The target was a pyrimidine dimer DNA glycosylase from the DPANN group.

Target sequence: MRMWMIEPELLCRQHLLGEHFEIHKAAGNLRHSGKWTKSLTRKGFLEPQNFLSRHNKLVIEMERRGFMHNSPLNVSDIDLPDGNVNTEMSVRDLRKRCGECLKR

Starting minibinder: GEEDFFFDGDFSVEDFENELREMARDPRFRRVLEKVRRKGISIRTIFSGFNRFFDRAVEREEEDDDGDSPDSMYEFLFDFLLRMAAQ

This is the structural model for those sequences.
């Protein structure tokens, strides 16, 4: 579970859709215990303060690709912890895991 | 708490189905999803099953000090579907 935080255009279909889905699940987790979301934030895999801005960037790229979606994100009722994602590490990990990302 | 096992917020089963439909434009993903659906398993059942699978998996990663590169959401979802298809 992690945000990539790289340019959405660099993500393949599966990882683009996956990060979009992830933000919704992590925001939902914060509305309850927030346990795993806070843990991953401390480890540098999530930036909850940027959930909305990242979600909207992902949605823009999804729309550019013609993907159907109807999943607005509302985080106004959530206390969002601060995190920092290392995008160099994101690129390194995607290169190992995915043959489709980073080809743009 | 234990309430962490359910998916909450503004993301519905219909939103999950839309995500699956777009992911299924990839032939490998489509083949696995179709195998699960041919068993008569509904999208709602996939959604609830995945939420439980995911929550259990992230709890294991919290205990792993050497796990500094967790699986992505897509990797969790595809692995879950492979497991369902194999049952």
């Amino acid at each position: 579970m992690r945000m990539w935080m790289i340019e959405p255009e660099l993500l393949c279909r599966q990882h683009l859709l996956g990060e979009h889905f992830e933000i919704h699940k992590a925001a939902g987790n914060l509305r309850h215990s927030g346990k795993w979301t806070k843990s991953l934030t401390r480890k540098g895999f999530l930036e909850p303060q940027n959930f909305l801005s990242r979600h909207n960037k992902l949605v823009i790229e999804m729309e550019r690709r013609g993907f159907m979606h109807n999943s607005p994100l509302n985080v106004s009722d959530i206390d969002l912890p601060d995190g920092n994602v290392n995008t160099e590490m994101s690129v390194r990990d995607l290169r190992k895991r995915c043959g489709e990302c980073l080809k743009r | 708490g234990e309430e962490d096992f359910f998916f909450d917020g503004d993301f519905s089963v219909e939103d999950f189905e839309n995500e699956l439909r777009e992911m299924a434009r990839d032939p490998r993903f489509r083949r696995v999803l179709e195998k699960v659906r041919r068993k008569g398993i509904s999208i709602r059942t996939i959604f609830s099953g995945f939420n439980r699978f995911f929550d259990r998996a992230v709890e294991r990663e919290e205990e792993d000090d050497d796990g500094d590169s967790p699986d992505s959401m897509y990797e969790f979802l595809f692995d879950f579907l492979l497991r369902m298809a194999a049952q």

All structures and binding effects here were predicted by computation, not measured in a lab.

With the starting design as the baseline, Asp10Glu, Met23Phe and Tyr74Gln lowered predicted affinity. Glu10 gained a salt bridge to target Arg31, but Phe23 lacked methionine's backbone hydrogen bond to target Gln14, which Gln74 still touched. The binder also shifted, making blame hard to assign, and the mutant was dropped.

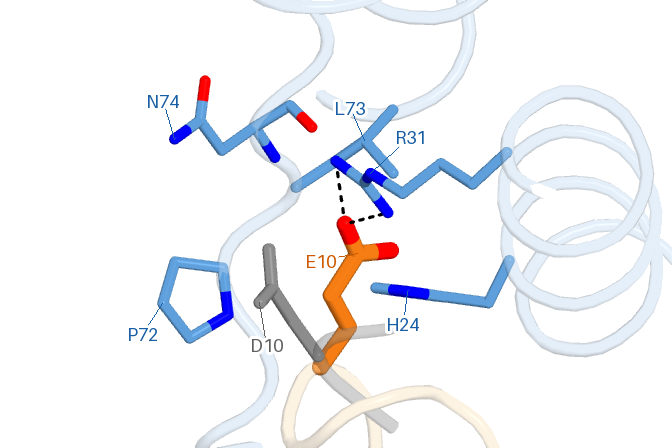
Asp10Glu near target Arg31 and Pro72, with the old side chain gray, the new one orange and target residues blue. Here and below, any dashes link polar atoms that lie close in one sampled model; the description keeps to bonds found in a majority of the models.

Due to Asp10Gly and Glu22Gln, the modelled interaction was reinforced. Loop residue 10 hardly touched the target either way, but its neighbors Asp8 and Gly9 gained backbone hydrogen bonds to target Arg31 and His24, perhaps because glycine let the loop settle. Gln22 kept target Phe67 and lost Leu17. This pair became the baseline.

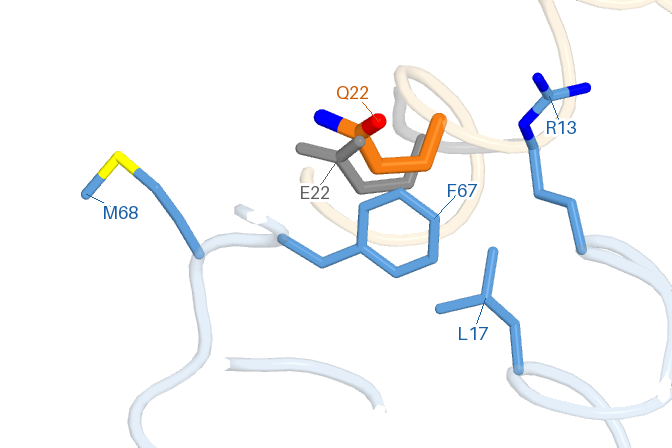
Glu22Gln beside target Arg13, Leu17 and Phe67.

With Gln22Glu, Met23Phe and Arg25Glu in the first helix, predicted binding went up. The restored Glu22 formed a salt bridge with target Arg13, and Glu25 replaced a positive charge beside that arginine. Phe23 lay against target Gln14 and Leu17, while binder Ser12 gained hydrogen bonds to target Asn70 and Ser71. Better charge pairing may have contributed, and all three substitutions were carried forward.

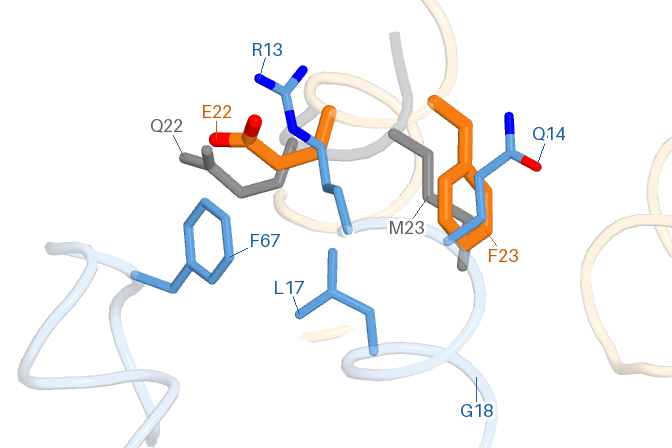
Gln22Glu and Met23Phe with target Arg13, Gln14, Leu17 and Phe67.

Glu19Pro with Val58Ile was a probable impairment in the prediction. Ile58 met target Met1 and Trp36 just as valine had, but Pro19 largely lost contact with target Leu17. Proline lacks the backbone NH a helix relies on, making it the likelier culprit. Neither was kept.

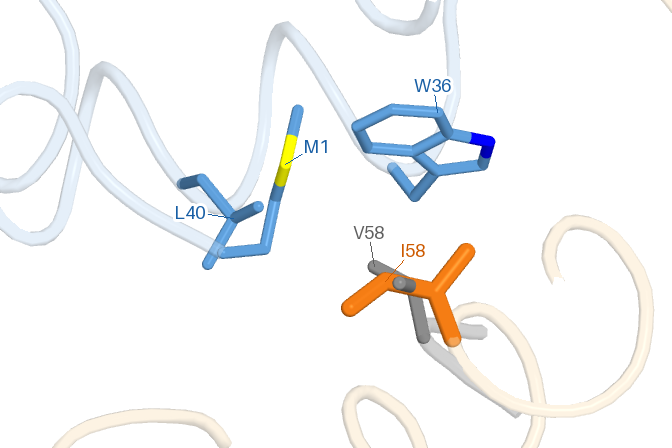
Val58Ile beside target Met1, Trp36 and Leu40.

Against the baseline, Asp8Ile and Ser72Asn sharply lowered predicted affinity and were discarded. Ile8 gave up hydrogen bonds to target Arg31 and His32 and rested on Lys25 instead. Asn72 hydrogen-bonded to target His15, which serine had only grazed. Binder Phe23 also lost target Gln14, so the disturbance reached beyond the two loops.

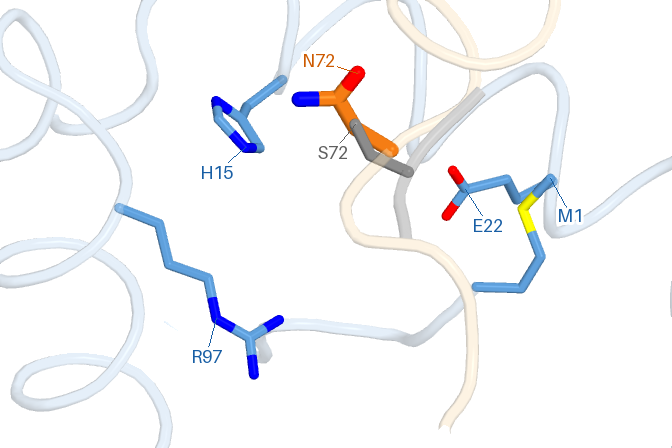
Ser72Asn among target Met1, His15, Glu22 and Arg97.

Asp8Asn and Glu63Asp left the computed interaction essentially undisturbed, and the baseline stood. Asn8 made no stable contact, while residue 63 remained at the fringe of target Lys35. Asp8's hydrogen bonds thus looked dispensable, and their loss alone probably did not explain the previous mutant.

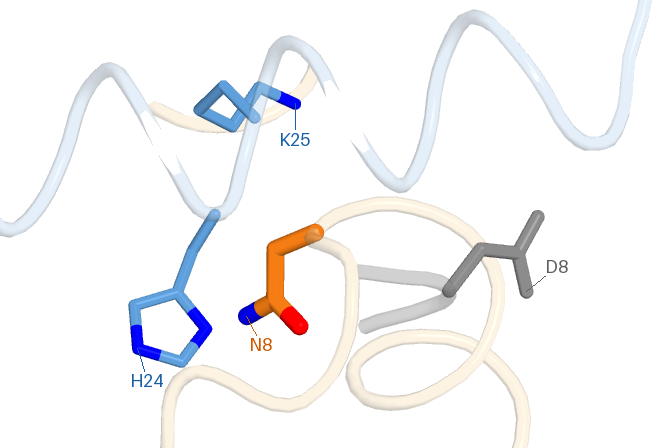
Asp8Asn near target His24 and Lys25, with the old binder overlaid on the new pose.

With Glu25Ala and Asp55Tyr, predicted binding went down steeply. Ala25 scarcely reached target Arg13. In the third helix, Tyr55 gave up aspartate's salt bridge to target Lys25 and found no new partner, and binder Asn51 lost its backbone hydrogen bond to that lysine. I suspect the lost salt bridge, though it was not tested alone. Both were dropped.

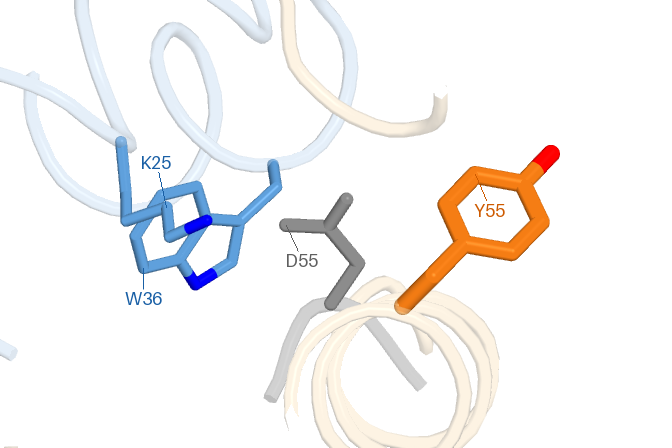
Asp55Tyr near target Lys25 and Trp36.

For Phe23Tyr with Ser72Ala, the prediction was a probable impairment, so neither stayed. Tyr23 held target Gln14 but lost Leu17, possibly because its hydroxyl suited that nonpolar neighbor poorly. Ala72 gained contacts with target Met1 and Glu22, while binder Glu75 lost its salt bridge to target Arg97.

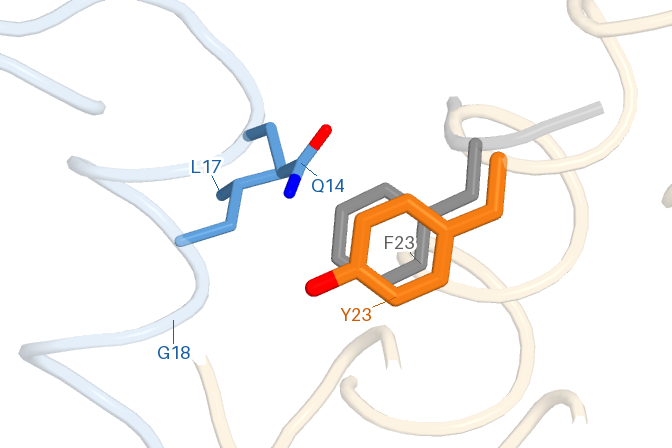
Phe23Tyr beside target Gln14, Leu17 and Gly18.

Relative to the baseline, Glu19Met and Met73Ala raised predicted affinity. Glu19 had touched target Leu17, whereas Met19 reached Phe21 as well, plausibly a better match for that hydrophobic patch than a carboxylate. In the fourth helix, Ala73 retained methionine's contacts with target Gly18, Phe21 and Glu22, so the long side chain seemed unnecessary. The pair became the new baseline.

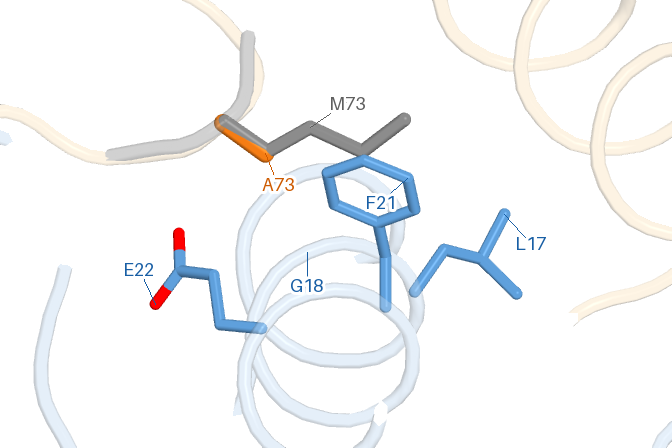
Met73Ala against target Gly18, Phe21 and Glu22.

Under Glu25Lys, Asn51His and Ser72Thr, the modelled interaction was undisturbed, and none was adopted. His51 preserved asparagine's hydrogen bonds to target Lys25, and Thr72, like serine, only brushed the target. Lys25 on the binder put a like charge beside target Arg13 at no evident cost, although a regained salt bridge between binder Glu75 and target Arg97 may have compensated.

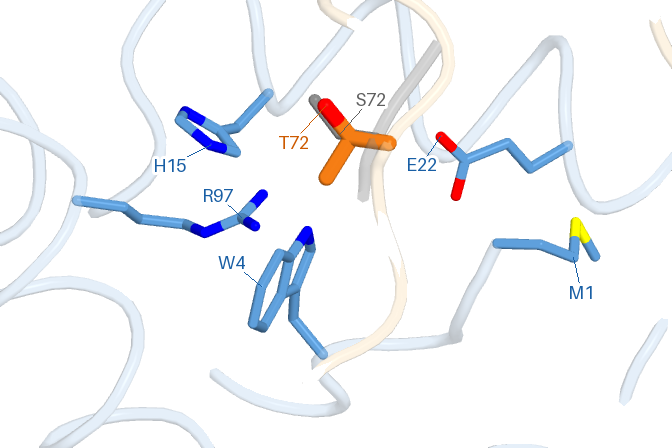
Ser72Thr near target Met1, Trp4, His15 and Arg97.

With Asn51His, Tyr74Asp and Phe76Val, predicted binding fell, and the mutant was set aside. His51 still held target Lys25 and Asp74 still touched target Gln14, but Val76 lost phenylalanine's faint contact with target Met1. Farther away, binder Ser12 lost its hydrogen bonds to target Asn70 and Ser71. The local changes did not explain that loss.

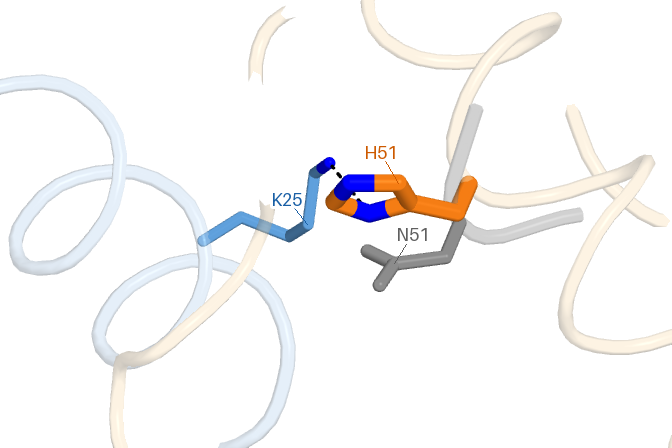
Asn51His beside target Lys25.

Asn51His, Glu62Ala and Ser72Thr together were predicted to be a wash, leaving the baseline unchanged. Ala62 lost glutamate's salt bridge to target Lys43, but touched Trp36 and Leu40 and made backbone hydrogen bonds to Ser39 and Lys43, which may have covered the loss. His51 and Thr72 behaved much like the residues they replaced.

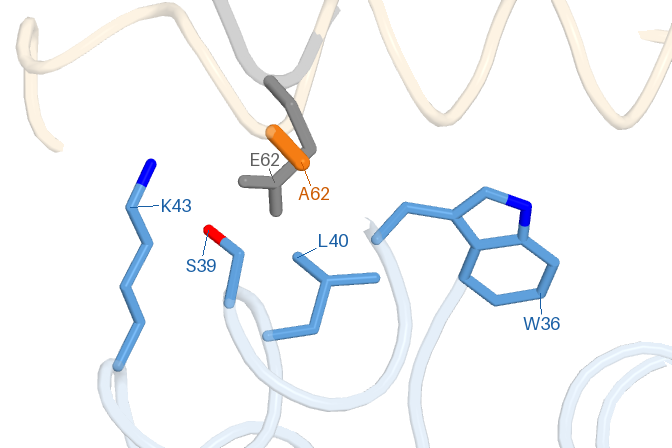
Glu62Ala among target Trp36, Ser39, Leu40 and Lys43.

Ser72Thr and Tyr74Asp kept predicted affinity at baseline and were not retained. Thr72 now nestled against target Arg2 and Trp4, while Asp74 drew back from target Gln14. Either the tyrosine mattered little or the threonine offset its removal.

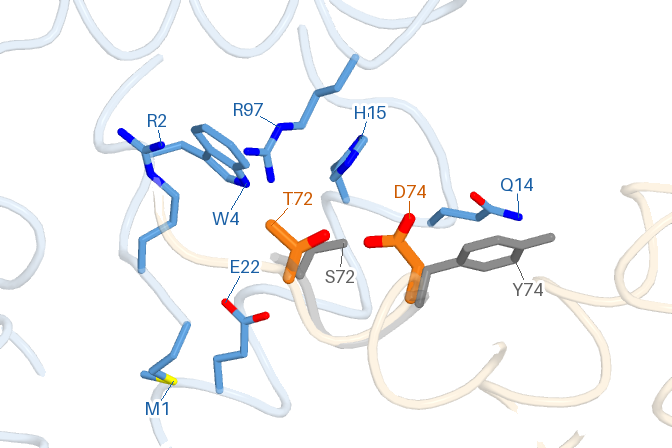
Ser72Thr and Tyr74Asp with target Arg2, Trp4, Gln14 and His15.

After Glu14Arg, Asn51His and Ser72Thr, the computed interaction was again undisturbed. Arg14 leaned on target Asn70, which glutamate had hardly reached, His51 maintained the bonds to target Lys25, and Thr72 made only glancing contacts. The extra contact brought no net benefit, so the baseline stayed.

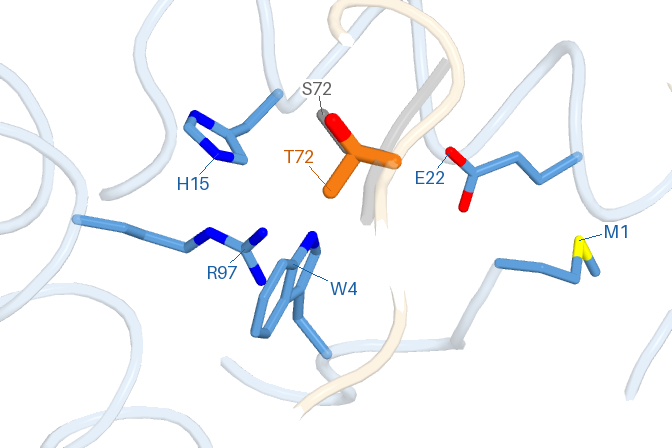
Ser72Thr near target Met1, His15, Glu22 and Arg97.

With Asp4Ser and Glu25Arg, predicted binding stayed put, as did the baseline. Residue 4 had no lasting target contact in either form. Arg25 lay against target Arg13 despite their like charges, suggesting that charge at position 25 mattered little and that the earlier three-substitution gain owed more to its other changes.

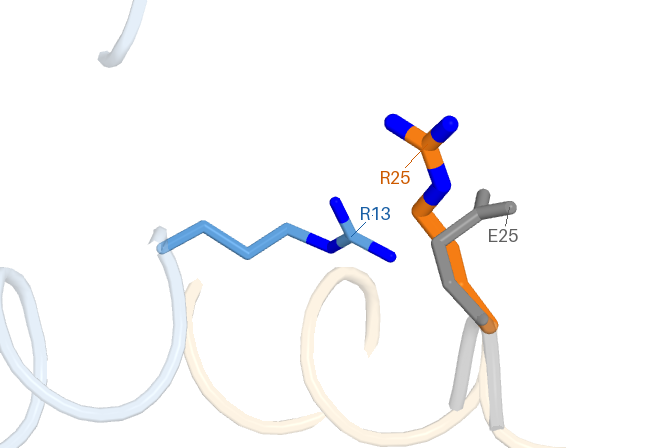
Glu25Arg beside target Arg13.

Asp15Tyr with Phe50Tyr was predicted to be a severe impairment and was discarded. Asp15 had hydrogen-bonded to the target loop at Asn70 and Ser71. The bulkier Tyr15 lost those bonds and turned toward target His20, Phe21 and His24, and the binder shifted. Tyr50 kept phenylalanine's contact with target Phe21, making position 15 the likelier cause.

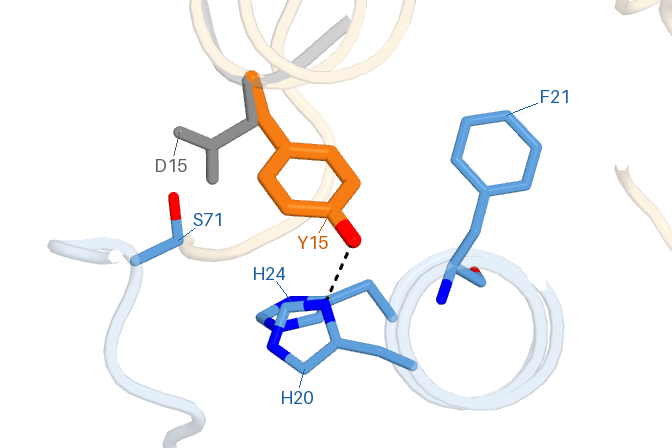
Asp15Tyr among target His20, Phe21, His24 and Ser71, with the old binder overlaid on the new pose.

Phe11Tyr, Ser72Thr and Tyr74Asn held predicted affinity at baseline and were not carried forward. Tyr11 sat against target His20, Phe21 and His24 just as phenylalanine had, suggesting room for a hydroxyl. Thr72 met target Arg2 and Trp4, while Asn74 loosened its hold on target Gln14.

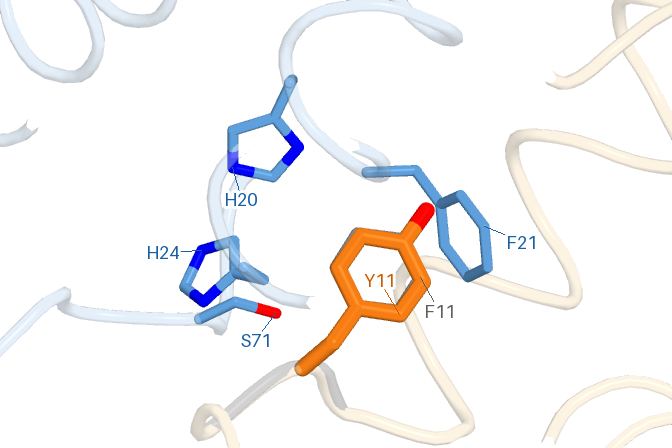
Phe11Tyr beside target His20, Phe21 and His24.

The best design overall carried Asp10Gly, Glu19Met, Met23Phe, Arg25Glu and Met73Ala. It was predicted to bind far better than the start, with a confidently modelled interface.

Final minibinder: GEEDFFFDGGFSVEDFENMLREFAEDPRFRRVLEKVRRKGISIRTIFSGFNRFFDRAVEREEEDDDGDSPDSAYEFLFDFLLRMAAQ

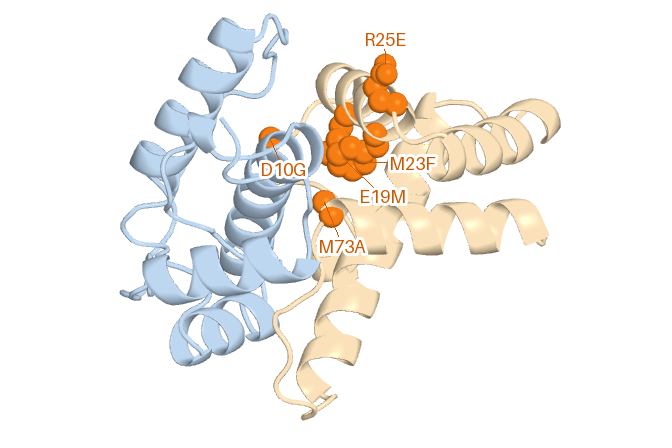
The final complex, with the target pale blue, the binder pale orange and side chains that differ from the start as orange spheres.

Since substitutions always came in groups, the lessons for single positions are inferences. The predictions favored nonpolar cover for target Leu17 and Phe21, supplied by binder Met19, Phe50, Phe54, an aromatic residue at 11 and a small Ala73. Binder Phe54 and Val58 also covered target Met1 and Trp36, and Phe23 rested on target Gln14.

Around that core, they favored Asp15 and Ser12 hydrogen-bonding to the target's Asn70 and Ser71, Glu22 paired with target Arg13, and Asp55 plus asparagine or histidine at 51 holding target Lys25. Glycine suited binder loop position 10, and binder residues 69 to 71 held target Met1, Arg2 and Arg97. Binder positions 4, 14, 25, 62 and 63 looked tolerant, and 72 accepted serine or threonine.

The clearest things to avoid were tyrosine in place of Asp15 or Asp55 and proline at 19. Mutants pairing Ile8 with Asn72, or Tyr23 with Ala72, were also disfavored, as was the one containing Val76.